Target, a PepSY domain-containing protein from an Ignavibacteria bacterium: MNSFFATFVVALFLFHQPLNAHLSSGHFLTDSTQSHLTSSSDNEITEAISITSLALEGKIIKAEKKFAKERTFWEVEVISPTGSTVELQVSTEEDKILAIIAEEGPFDYELIVADALKKFSEVRAQAESVSASKVLKWKLVESKSGMQYHFWMFTKGGAAQLKIDAVTGERIMKKSAKKKK

Starting minibinder, 72 residues: QREVVRFSDPQSEMLVALGRFLRKVKKIRKKYGNSKKAKRKIRKLLRKFEKKFKDNPGFSSVYKSVHNKYLN

The site combines a strand edge with a neighbouring helix. The binder's strand pairs with the backbone of target Ile61 and Ala63, while its first and third helices lie against the target helix carrying Glu47, Ile49, Ser50 and Leu54. All structures and binding outcomes here are computed, and none has been checked by experiment.

## Mutant 1: F7M/N56L/G58L

Binder Phe7 sits against target Ile49 and Ile60 through Ala63. In a binder loop, Asn56 has no lasting contact and Gly58 grazes target Phe28. Predicted binding is much weaker, so the starting design remains the current lead. No reliable pose emerges. Losing the ring is a plausible cause, but the loop substitutions could contribute.

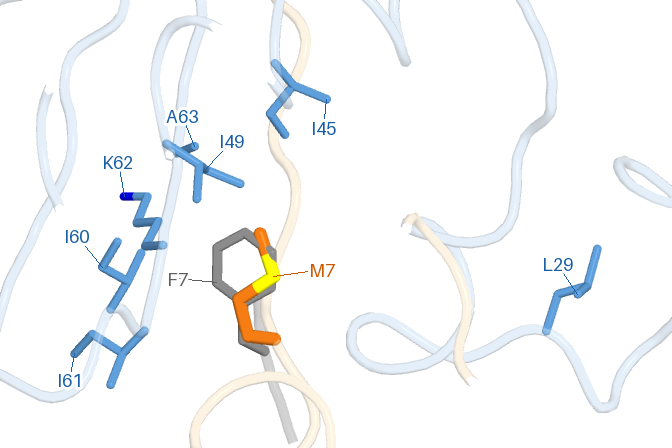
F7M, with the old side chain gray, the new one orange, and target residues including Ile49 and Ile60 blue. Each close-up shows one of several predicted models, with close polar atoms joined by dashes; a bond that most other predictions lack is treated as absent in the text.

## Mutant 2: S65W

Ser65, in the binder's third helix, hydrogen-bonds to target Glu47. The substitution is expected to help greatly, and this becomes the current lead. Trp65 lies across target Thr46, Glu47 and Ser50, probably burying much more of the helix than serine could. The pose shifts, adding a hydrogen bond from binder Glu3 to target Ser41 and contact between binder Lys26 and target Ile112.

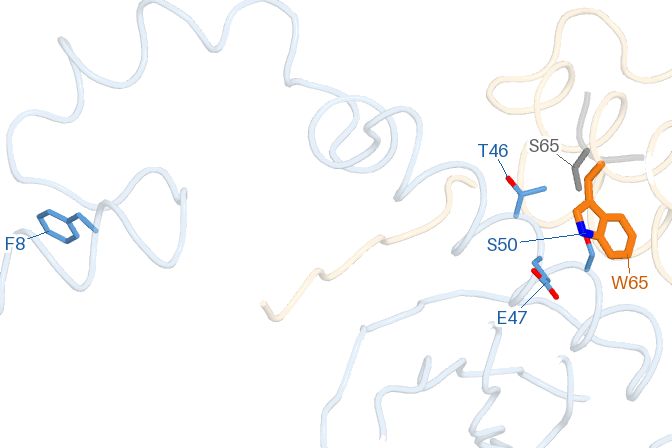
S65W beside target Thr46, Glu47 and Ser50.

## Mutant 3: Q1T/V4A/L18V

Binder Gln1 has no regular partner, Val4 touches target Lys62 and Glu64, and Leu18 meets target Ser50. Predicted binding weakens sharply. Ala4 keeps both neighbours, but Val18 loses contact, and binder Glu3 and Arg23 lose hydrogen bonds as the pose moves. Valine may be too short to reach from the first helix.

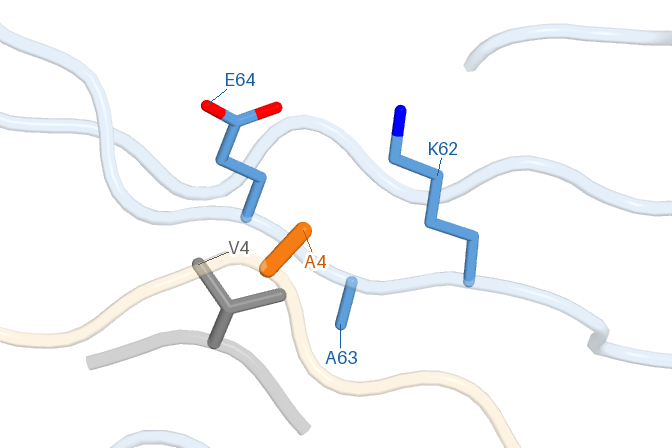
V4A near target Lys62 and Glu64, with the old binder overlaid on the new pose.

## Mutant 4: E3Y/V5F/G19T

Binder Glu3 hydrogen-bonds to target Ser41 and the Lys65 backbone, Val5 rests on target Ile45, and Gly19 skims target Ser53 and Leu54. Together these substitutions are expected to hurt badly. Phe5 adds target Trp74 and Thr19 bonds to target Ser53, but the Ser41 bond disappears, and binder Leu18, Arg23 and Lys26 lose packing. The added bulk may displace the first helix.

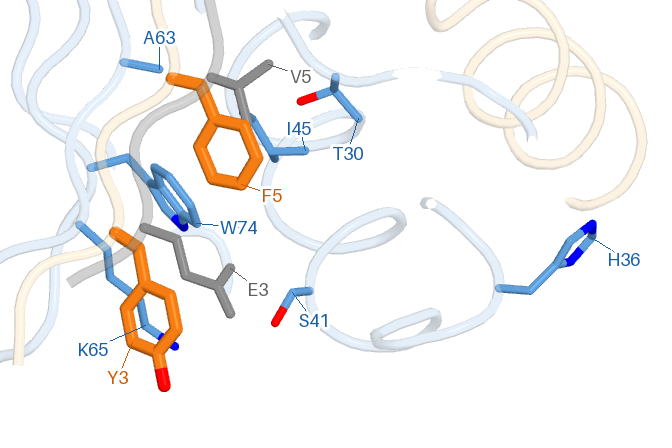
V5F and E3Y among target Ser41, Ile45, Lys65 and Trp74.

## Mutant 5: F7Y

Binder Phe7 lies between target Ile49 and the strand from Ile60 to Ala63. With just one added hydroxyl, predicted binding is far weaker. Tyr7 keeps the backbone bond to target Ile61 but loses Ala63, and binder Lys26 and Ser61 also lose packing. This greasy spot probably accommodates a polar tip poorly.

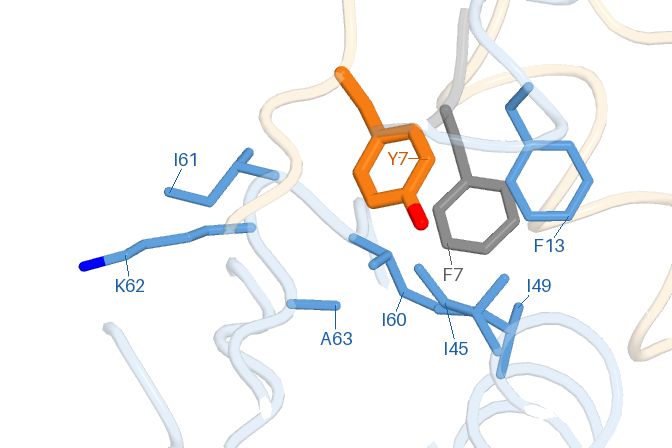
F7Y with target Ile45, Ile49, Ile60 and Ala63.

## Mutant 6: F7I/L15D/R23K

Binder Phe7 and Leu15 share target Ile49 and Ile60, while Arg23 bonds to the backbone of target Ser53 and Leu54. Predicted binding falls steeply, with no dependable pose. Putting aspartate against two isoleucines is likely costly, though its effect cannot be separated from the others.

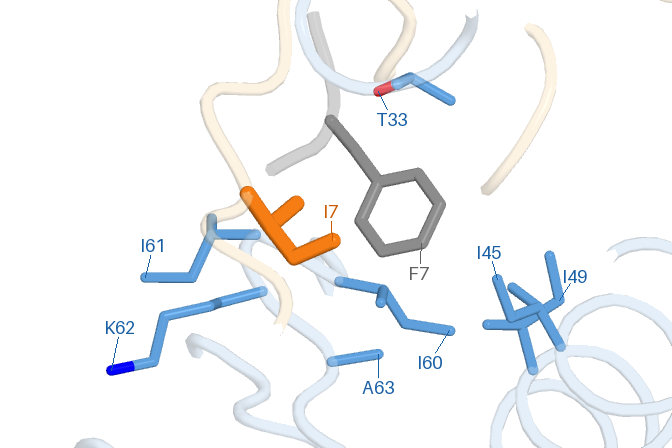
F7I overlaid on the earlier pose, near target Ile49 and Ile60.

## Mutant 7: R6Y/L22A/S61R

Binder Arg6 lies against target Lys62, Leu22 covers target Ser50 and Leu54, and Ser61 bonds to target Asp42 and touches Thr46. This set is expected to hurt considerably. The binder cannot be placed reliably, so lost packing at position 22 and crowding at 61 are only guesses.

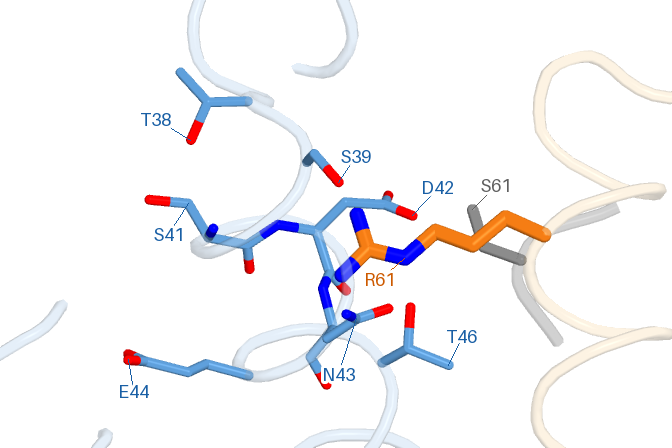
S61R overlaid on the earlier pose, near target Asp42 and Thr46.

## Mutant 8: R6I/L18N/R23H

Binder Arg6 sits near the like charge of target Lys62, Leu18 touches target Ser50, and Arg23 reaches target Ser53, Leu54, Glu57 and Ile112. The mutant has much weaker predicted binding and an uncertain placement. Any relief of repulsion is apparently outweighed, perhaps because histidine lacks arginine's reach or asparagine packs poorly.

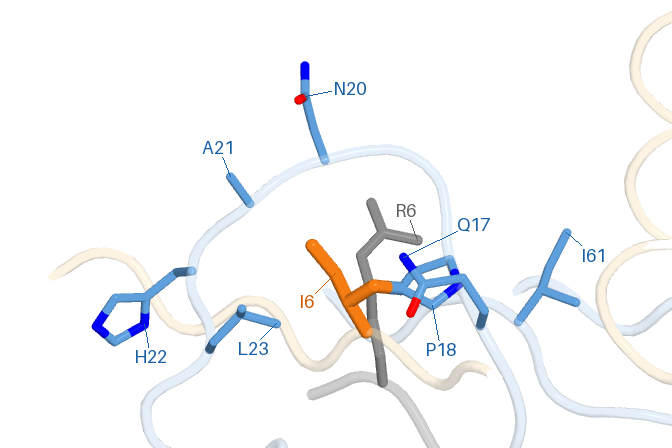
R6I with target residues including His22, Leu23 and Ile61.

## Mutant 9: Q11F/R23H/S61A

Binder Gln11 has no persistent contact in the current lead. Arg23 holds the target backbone at Ser53 and Leu54, and Ser61 bonds to target Asp42. Predicted binding is far weaker, and no trustworthy pose results. Replacing two hydrogen-bonding side chains may be responsible.

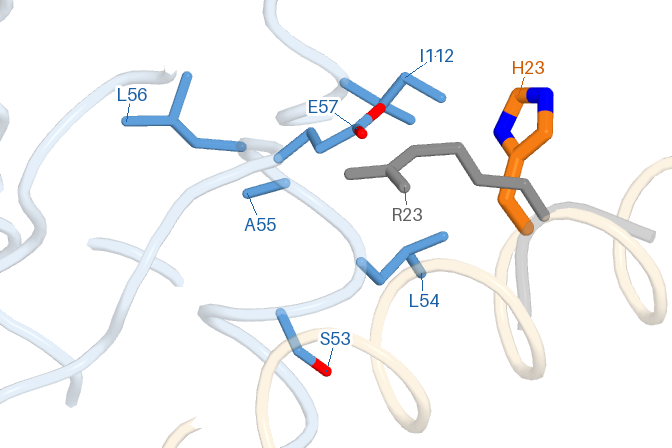
R23H overlaid on the earlier pose, beside target Ser53, Leu54, Glu57 and Ile112.

## Mutant 10: V4K/L15F/V16I

Binder Val4 touches target Lys62 and Glu64, Leu15 rests on target Ile49 and Ile60, and Val16 brushes target Gly58 and Lys59. Predicted binding is stronger, and all three substitutions join the current lead. Phe15 keeps both isoleucines, while Ile16 settles against target Glu57 through Lys59. Lys4 touches target Glu64 but sits near the positive Lys62. Fuller packing along the first helix may explain the gain, although binder Lys26 leaves target Ile112.

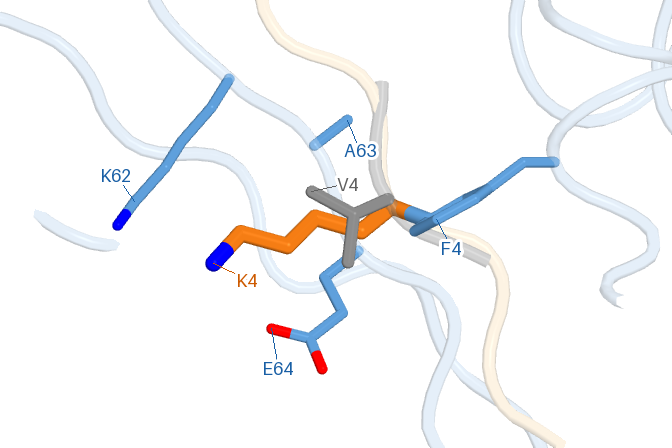
V4K near target Lys62 and Glu64, with the old binder overlaid on the new pose.

## Mutant 11: K4L/F7A/V62S

Binder Lys4 touches target Glu64, Phe7 now reaches target Ile45 besides its earlier partners, and Val62 grazes target Thr46. The combination is expected to hurt severely. Leu4 gains packing with target Asp31 and Lys62, but Ala7 retains only its backbone bond. Strand pairing seemingly cannot make up for the missing ring.

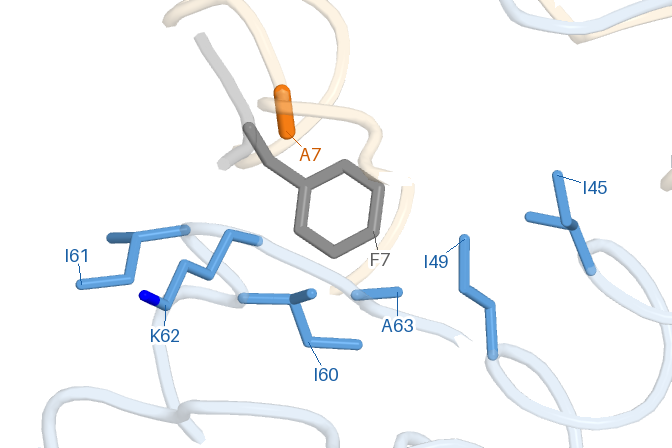
F7A among target Ile45, Ile49, Ile60 and Ile61.

## Mutant 12: S12I/S61N/V62I

Binder Ser12 touches target Lys59 and bonds to the Ile60 backbone. Binder Ser61 and Val62 only skim target Thr46, with Ser61 also near Asp42. Stronger predicted binding makes this the current lead. Ile12 lies against target Lys59 and Ile61, Asn61 meets target Phe28 and Thr46, and Ile62 stays marginal. The extra packing probably outweighs the lost hydrogen bond, but no single substitution can be credited.

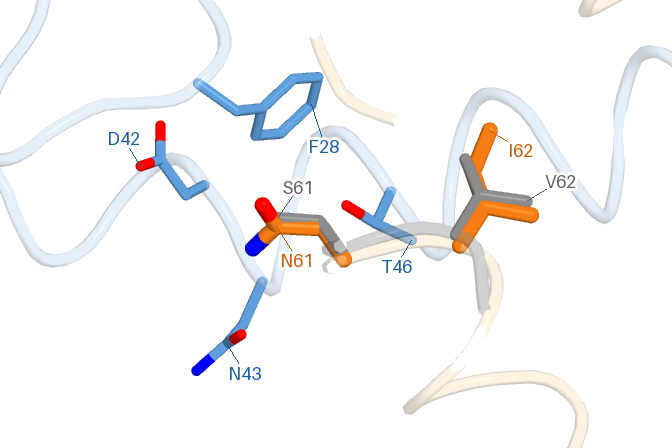
S61N and V62I near target Phe28 and Thr46, with the old binder overlaid on the new pose.

## Mutant 13: K4F/F7W/P57Y

Binder Lys4 contacts target Glu64, Phe7 fills the target's isoleucine cluster, and Pro57 brushes target Phe28. Predicted binding drops a long way. Phe4 adds target Lys62 and Tyr57 finds the target's Phe15, yet Trp7 loses target Ile45, and binder Val5 and Asn61 each lose a packing partner. The indole may be too large to seat in the same way.

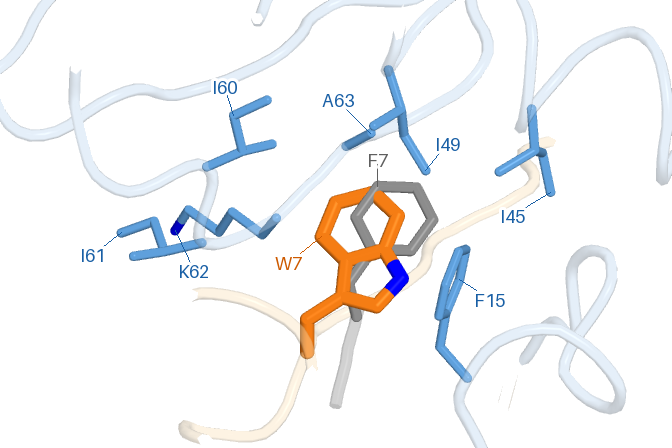
F7W with target Ile45, Ile49, Ile60 and Ala63.

## Mutant 14: F7Y/L18M/R23G

Binder Phe7 occupies the isoleucine cluster, Leu18 touches target Ser50, and Arg23 bonds to the end of the target helix. Here predicted binding is much weaker. The binder adopts a different pose, with Tyr7 at target Phe28 and Asp42, Met18 on target Thr46, and Gly23 hardly in contact. Changing two likely anchors at once may release the original arrangement.

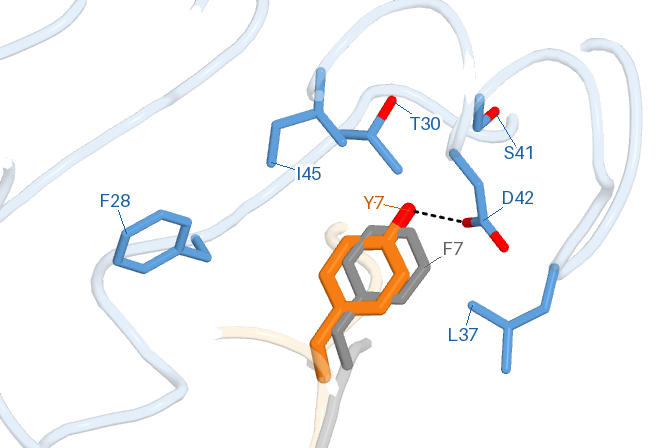
F7Y near target Phe28 and Asp42, with the old binder overlaid on the new pose.

## Mutant 15: F15V/R20K/W65G

Binder Phe15 covers target Ile49 and Ile60, Arg20 forms a salt bridge with target Glu57, and Trp65 spans target Thr46, Glu47 and Ser50. These substitutions are expected to hurt greatly. No convincing pose remains, plausibly because two large aromatic surfaces are gone.

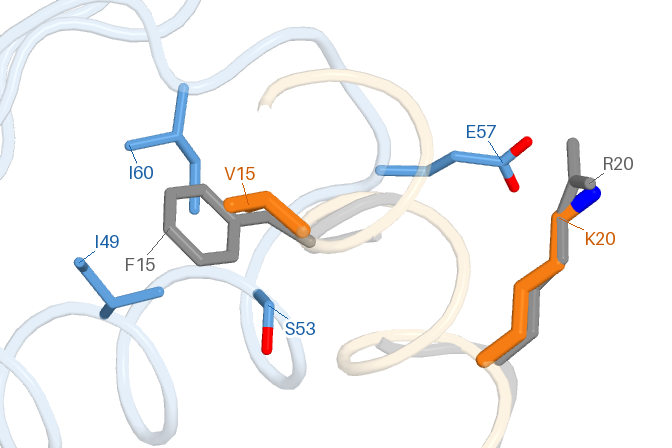
F15V and R20K overlaid on the earlier pose, beside target Ile49, Glu57 and Ile60.

## What the predictions favor

The best design is mutant 12, which carries V4K/S12I/L15F/V16I/S61N/V62I/S65W. Its interface is confidently modelled, and its predicted binding is far stronger than the starting design's.

Final sequence: QREKVRFSDPQIEMFIALGRFLRKVKKIRKKYGNSKKAKRKIRKLLRKFEKKFKDNPGFSNIYKWVHNKYLN

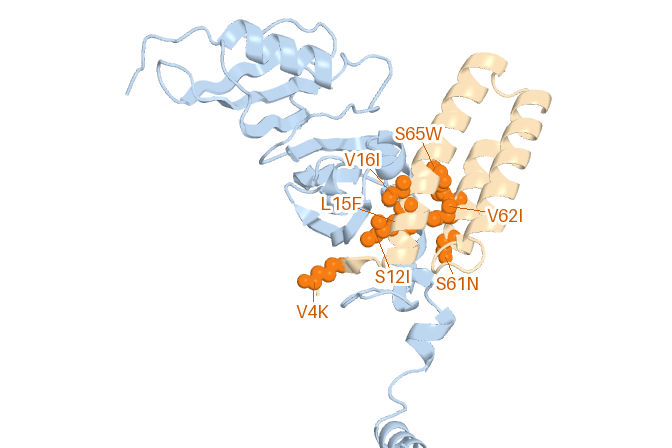
The final complex, with the target pale blue, the binder pale orange, and side chains that differ from the start as orange spheres.

The predictions favor a binder strand paired with target Ile61, Ala63 and Lys65, placing Phe7 among target Ile45, Ile49 and Ile60. They also favor a broad aromatic at binder position 65 against the target helix. These two positions have the clearest evidence, since each was changed alone.

The remaining preferences come from combined substitutions and are less certain. On the binder's first helix, they point to sizeable hydrophobic residues at 12, 15, 16, 18 and 22, with Arg23 bonding to the target backbone at Ser53 and Leu54. Asn61 fits on the third helix, and binder Arg20 and Lys26 keep salt bridges to target Glu57 and Asp115.

The models argue against replacing binder Phe7, even with tyrosine. They also discourage, more tentatively, a charge at position 15, shorter side chains at 18, 22 or 23, and adding bulk at 3, 5 and 19 together.